# Antibody Fv variants against a CheY-like receiver domain

The target was a sequence from a Pseudomonadota response regulator that contains a CheY-like receiver domain and an AraC-type DNA-binding domain. The site was a mostly helical surface mixing hydrophobic and charged side chains.

Target sequence: MASPLLLIVDDSKMARMMIAHIVRDLRPDWRLAEAANGAEALTMLEQEPPSLVSMDINMPGMSGLEVAGRIRLHYPEIRIVLCTANIQDAVRKTAEKAGVKFVAKPITPASVARMVALFEE

Starting Fv: VH: QVQLQESGPGLVKPSETLSLTCTVSGFTVSKEIWHWVRQAPGKGLEWLGVILPNGETFYNTPFTSRLTISVDTSKNQFSLKLSSVTAADTAVYYCARELLIYFSHWGQGTLVTVSS VL: EIVLTQSPDFQSVTPKEKVTITCRASQSGGLIIHWYQQKPDQSPKLLIKHASVLQSGIPSRFSGSGSGTDFTLTINSLEAEDAATYYCQQSSNFNVTFGQGTKLEIK

Binder residues are marked HC (heavy chain) or LC (light chain) and numbered sequentially along each chain; unmarked residues belong to the target. All structures and outcomes were computed, and none was tested experimentally. Each step edited the incumbent, the best design up to that point.

## The CDR3 loops around R70

Step 1, S to N at LC position 91, was predicted to be beneficial and became the incumbent. Both side chains hydrogen-bonded to R70. Elsewhere, LC G30 gained a backbone hydrogen bond with G61 and LC I32 reached M62, so the longer amide may have seated the light chain better.

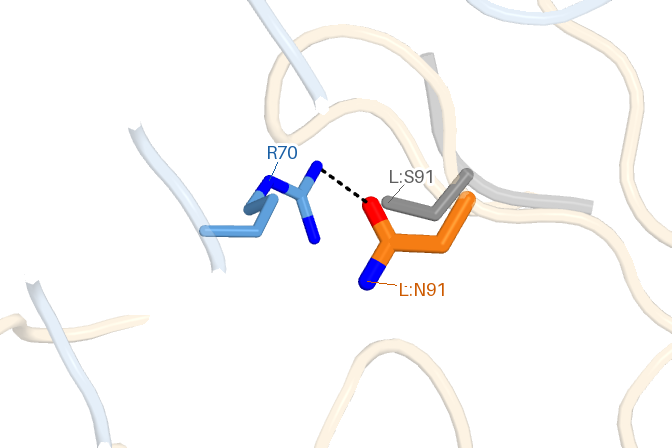
S to N at LC position 91, with the old side chain in gray, the new one in orange and target R70 in blue. The close-ups each come from a single predicted structure, whose polar contacts are dashed; the text goes by what most predictions agree on, which may be fewer bonds.

Step 2, F to G at LC position 94, gave a large predicted loss and was dropped. The ring had rested against R70 and L73, whereas glycine, lacking a side chain, only grazed E66 and R70. HC P53 gained packing on L73, but the salt bridge between HC E56 and K97 disappeared.

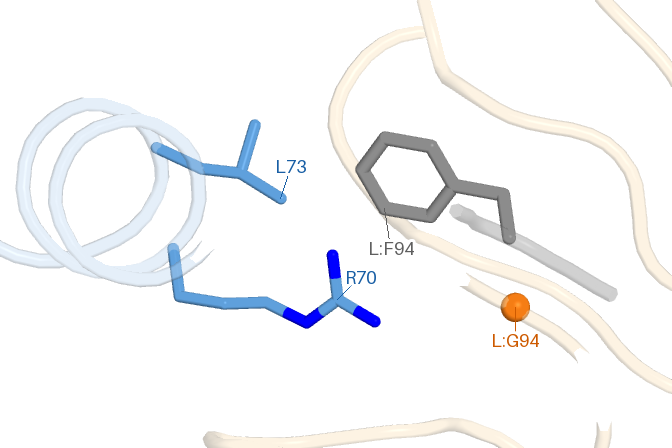
F to G at LC position 94, with target R70 and L73.

Step 3, E to Q at HC position 98, was computed to be strongly unfavorable and was discarded. The glutamate had formed a salt bridge with R70, and the variant could not be placed reliably on the target. Glutamine has nearly the same shape, which suggested that the negative charge mattered.

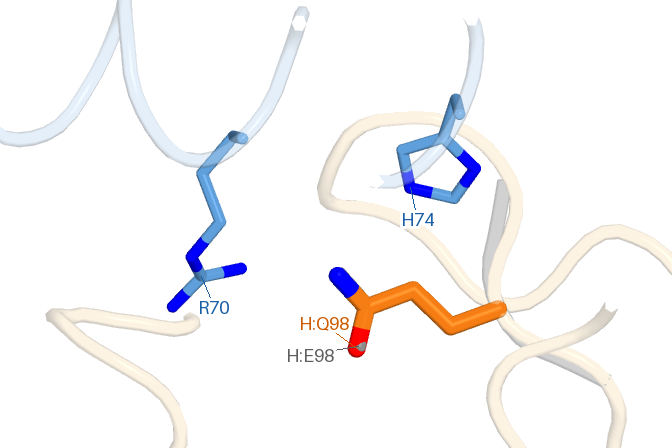
E to Q at HC position 98, overlaid on the earlier design's pose, with target R70 and H74.

Step 4, F to E at LC position 94, made the modelled interaction much weaker, and the incumbent stayed. Glutamate formed a salt bridge with R70, but the ring's packing on R70 and L73 was gone, as was the HC E56 bridge to K97. An added charge pair apparently could not replace a broad nonpolar contact.

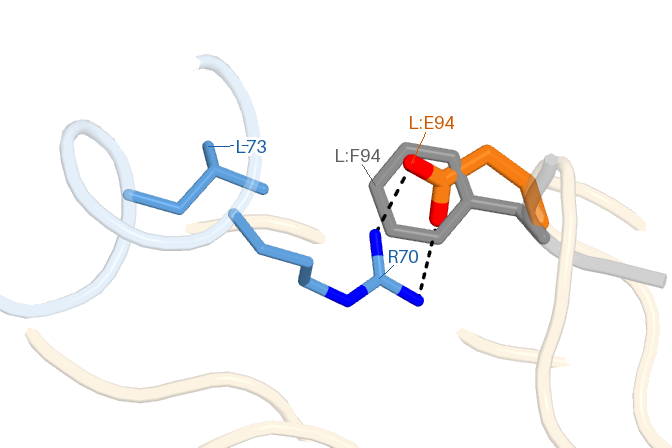
F to E at LC position 94, with target R70 and L73.

## The surface spanning L42, E46 and M62

Step 5 paired L to D at HC position 99 with I to L at LC position 32; it was predicted to be deleterious and was not kept. HC L99 had packed against H74, while the aspartate sat near E46, where like charges probably repelled. LC L32 retained the isoleucine's contacts with A39 and M62, but hydrogen bonds from LC G30 to G61 and LC H50 to E46 were lost. Neither edit was tested alone.

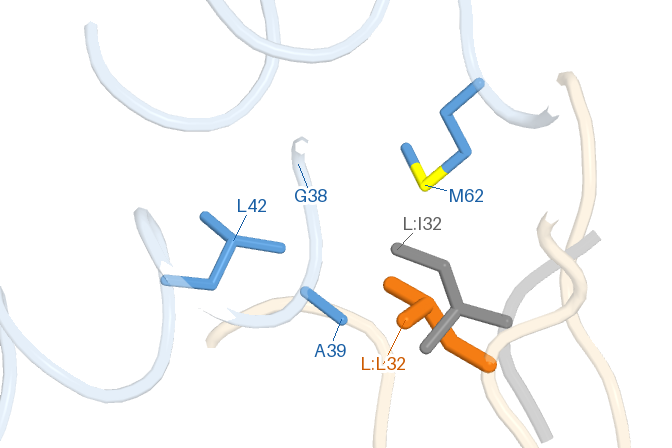
I to L at LC position 32, with target G38, A39, L42 and M62.

Step 6 combined I to L at HC position 101 with V to T at LC position 53, for a predicted gain, and both were carried forward. HC L101 kept the packing on L42 and R70 and added M62. LC T53 lay against T43 as valine had, and its hydroxyl added a hydrogen bond, although LC H50 stopped packing there. Either edit, or both, could have produced the gain.

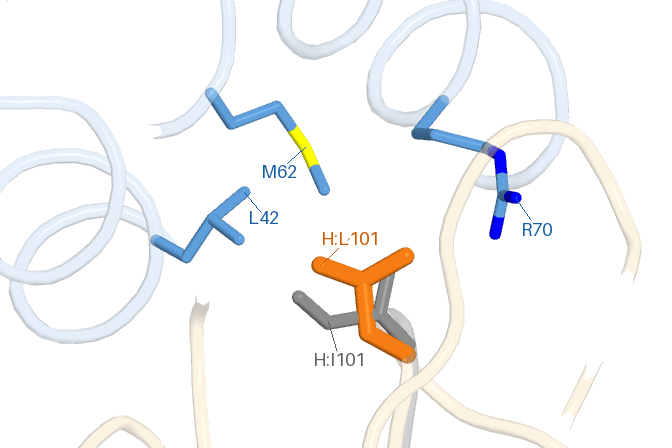
I to L at HC position 101, with target L42, M62 and R70.

Step 7, K to D at LC position 49, was predicted to be highly deleterious and was rejected. This framework lysine had formed a salt bridge with E46, and the variant had no dependable modelled placement. Setting one acid opposite another plausibly turned attraction into repulsion.

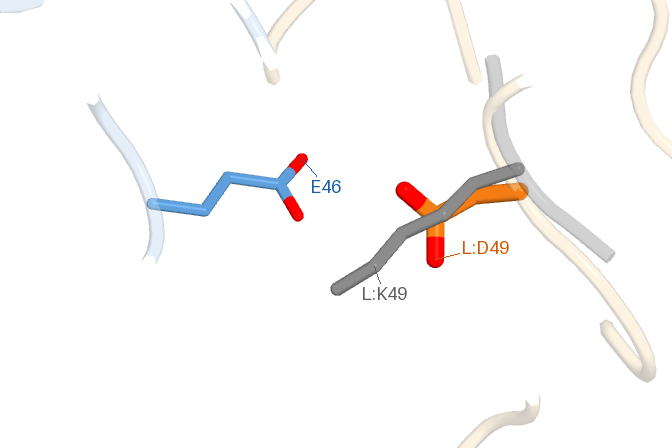
K to D at LC position 49, with target E46.

Step 8, L to F at HC position 101, made the modelled interaction stronger and gave a new incumbent. The ring preserved leucine's contacts with L42, M62 and R70 and extended to E66, while neighboring HC L100 gained packing on I71. The larger, flat side chain seemed to fill this space more completely.

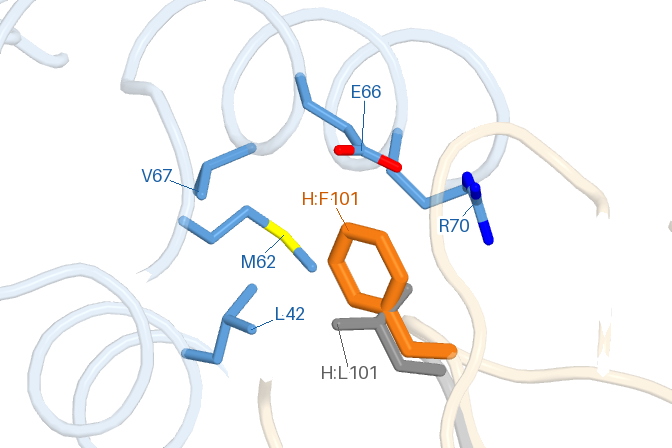
L to F at HC position 101, with target L42, M62, E66, V67 and R70.

## The charged residues R70, E66 and E46

Step 9, E to L at HC position 98 with S to H at LC position 92, produced a large predicted loss and was set aside. Leucine gave up the R70 salt bridge and made a backbone hydrogen bond to H74. Histidine hydrogen-bonded to E66, which serine had only brushed. HC L100 gained contacts with R70, while HC E56 lost its bridge to K97. The result fitted the need for charge inferred in step 3, though the histidine's share was unknown.

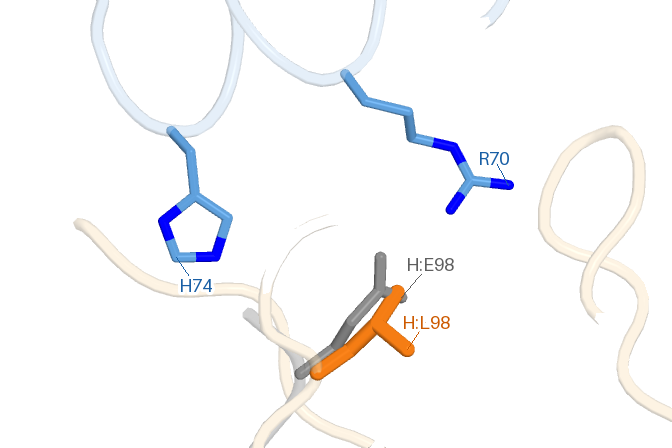
E to L at HC position 98, with target R70 and H74.

Step 10, N to Q at HC position 54 with K to F at LC position 49, was computed to be unfavorable, leaving the incumbent in place. Neither amide at HC position 54 touched the target consistently. Phenylalanine scarcely reached E46, lysine's former partner, and the HC E56 bridge to K97 also went. New packing of HC L99 on E46 and a hydrogen bond from LC H50 to T43 apparently did not compensate.

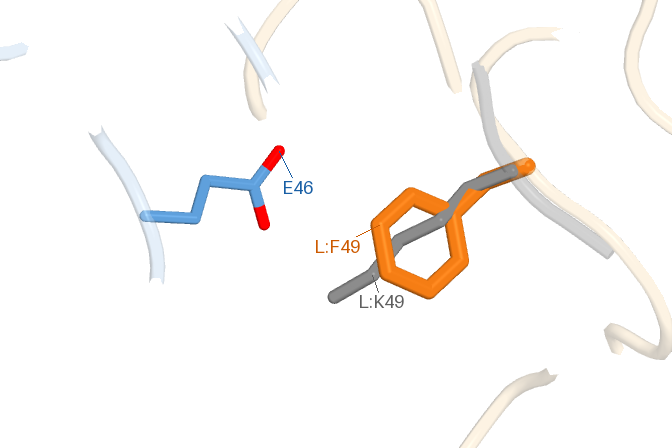
K to F at LC position 49, with target E46.

## The tip of CDR-H3

Step 11, F to W at HC position 101, was predicted to be strongly deleterious and was dropped. Tryptophan kept phenylalanine's contacts and added V67, but LC N91 lost its hydrogen bond to R70 and LC T53 its packing on T43. The bulkier ring may have pushed neighboring contacts out of position.

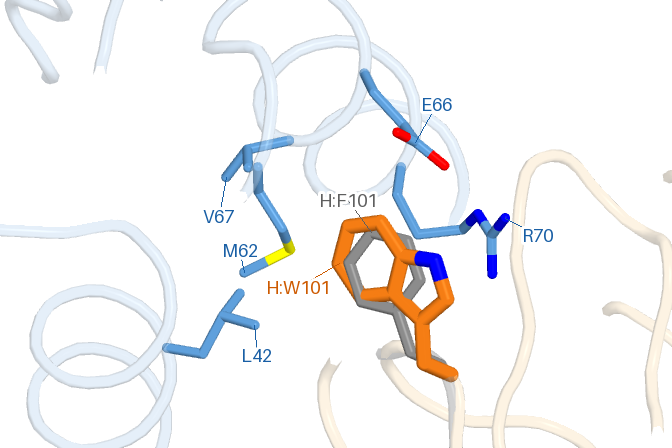
F to W at HC position 101, with target L42, M62, E66, V67 and R70.

Step 12, L to V at HC position 52 with L to R at HC position 100, brought a large predicted loss and was discarded. HC L52 had only skimmed L73, whereas HC L100 had nestled among L42, E46, I71, H74 and Y75, with a backbone hydrogen bond to H74. The variant's position on the target was uncertain. Arginine probably suited that largely nonpolar pocket poorly, but the edits were not separated.

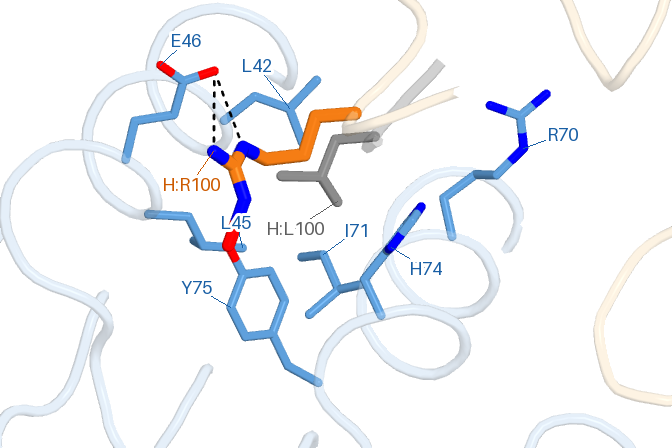
L to R at HC position 100, with target L42, L45, E46, R70, I71, H74 and Y75.

## The light-chain loops near M62 and E66

Step 13, L to I at LC position 31, was predicted to be neutral, so the incumbent stood. Leucine had lightly touched G61 and M62, and isoleucine just reached G61. A similar side chain in so peripheral a spot presumably changed little.

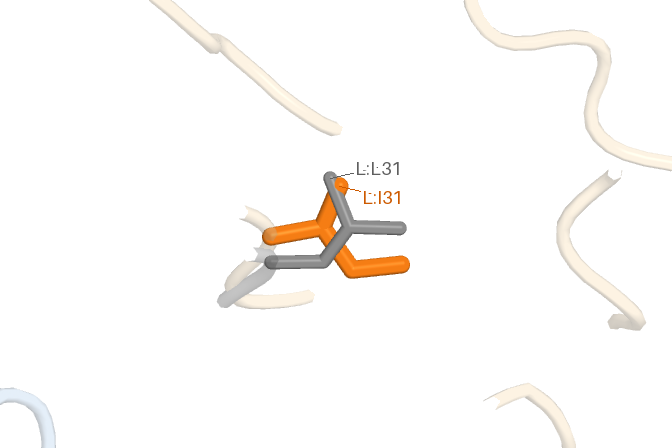
L to I at LC position 31, with no target residue near enough to be drawn.

Step 14, N to F at LC position 91, was computed to be highly unfavorable and was rejected. Packing on R70 replaced the hydrogen bond to it. LC F94 lost its packing on R70, HC F101 its packing on E66, and LC G30 its bond to G61, although HC I33 and HC P53 gained contact with R70 and L73, respectively. The ring likely crowded a space suited to a small polar group.

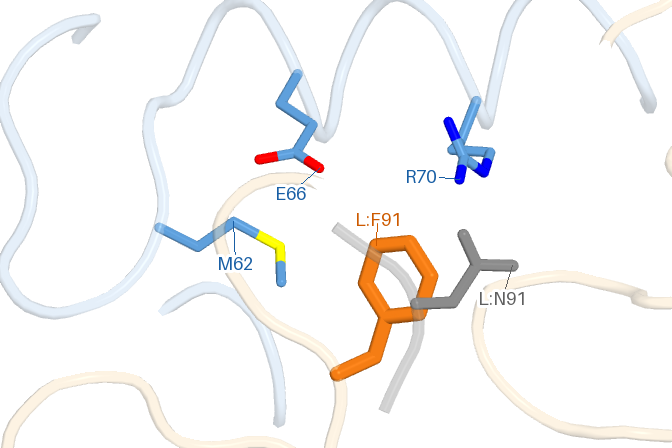
N to F at LC position 91, with target M62, E66 and R70.

Step 15, S to T at LC position 92, left the modelled interaction essentially unchanged and was not adopted. Serine had grazed E66, and threonine made only marginal contact with M62 and E66, so its extra methyl seemed to add little.

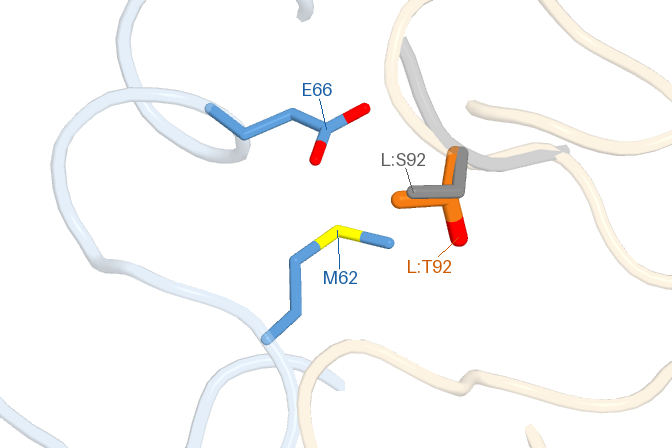
S to T at LC position 92, with target M62 and E66.

## The interface as a whole

The best design was the incumbent from step 8, a large predicted gain over the start. It carried S to N at LC position 91, V to T at LC position 53 and, by way of leucine, I to F at HC position 101.

Final Fv: VH: QVQLQESGPGLVKPSETLSLTCTVSGFTVSKEIWHWVRQAPGKGLEWLGVILPNGETFYNTPFTSRLTISVDTSKNQFSLKLSSVTAADTAVYYCARELLFYFSHWGQGTLVTVSS VL: EIVLTQSPDFQSVTPKEKVTITCRASQSGGLIIHWYQQKPDQSPKLLIKHASTLQSGIPSRFSGSGSGTDFTLTINSLEAEDAATYYCQQNSNFNVTFGQGTKLEIK

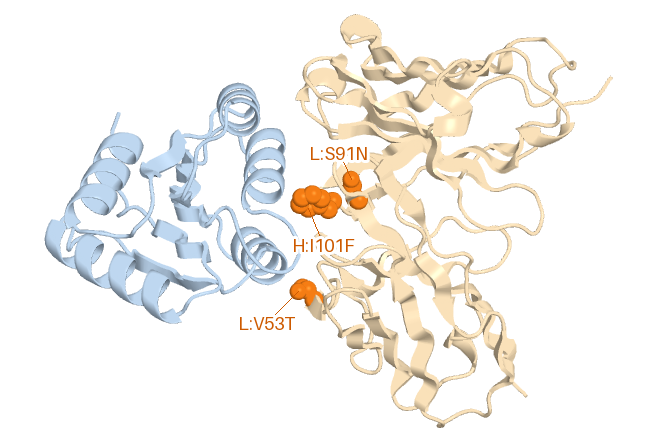
The final complex, with the target in pale blue, the binder in pale orange and side chains that differ from the start as orange spheres.

The predictions favored a hydrophobic center flanked by complementary charges. HC L100 and HC F101 covered the patch around L42, M62, I71 and H74, and LC F94 lay across R70 and L73. At HC position 101, phenylalanine was preferred to both leucine and tryptophan. The favored charges were an acid at HC position 98 facing R70 and a base at LC position 49 facing E46. A small hydrogen-bonding residue suited LC position 91, and possibly LC position 53, while LC positions 31 and 92 tolerated conservative edits. The predictions argued against removing either charge pair, placing acids near E46, trading hydrophobic packing for charge or glycine, and adding too much bulk around R70.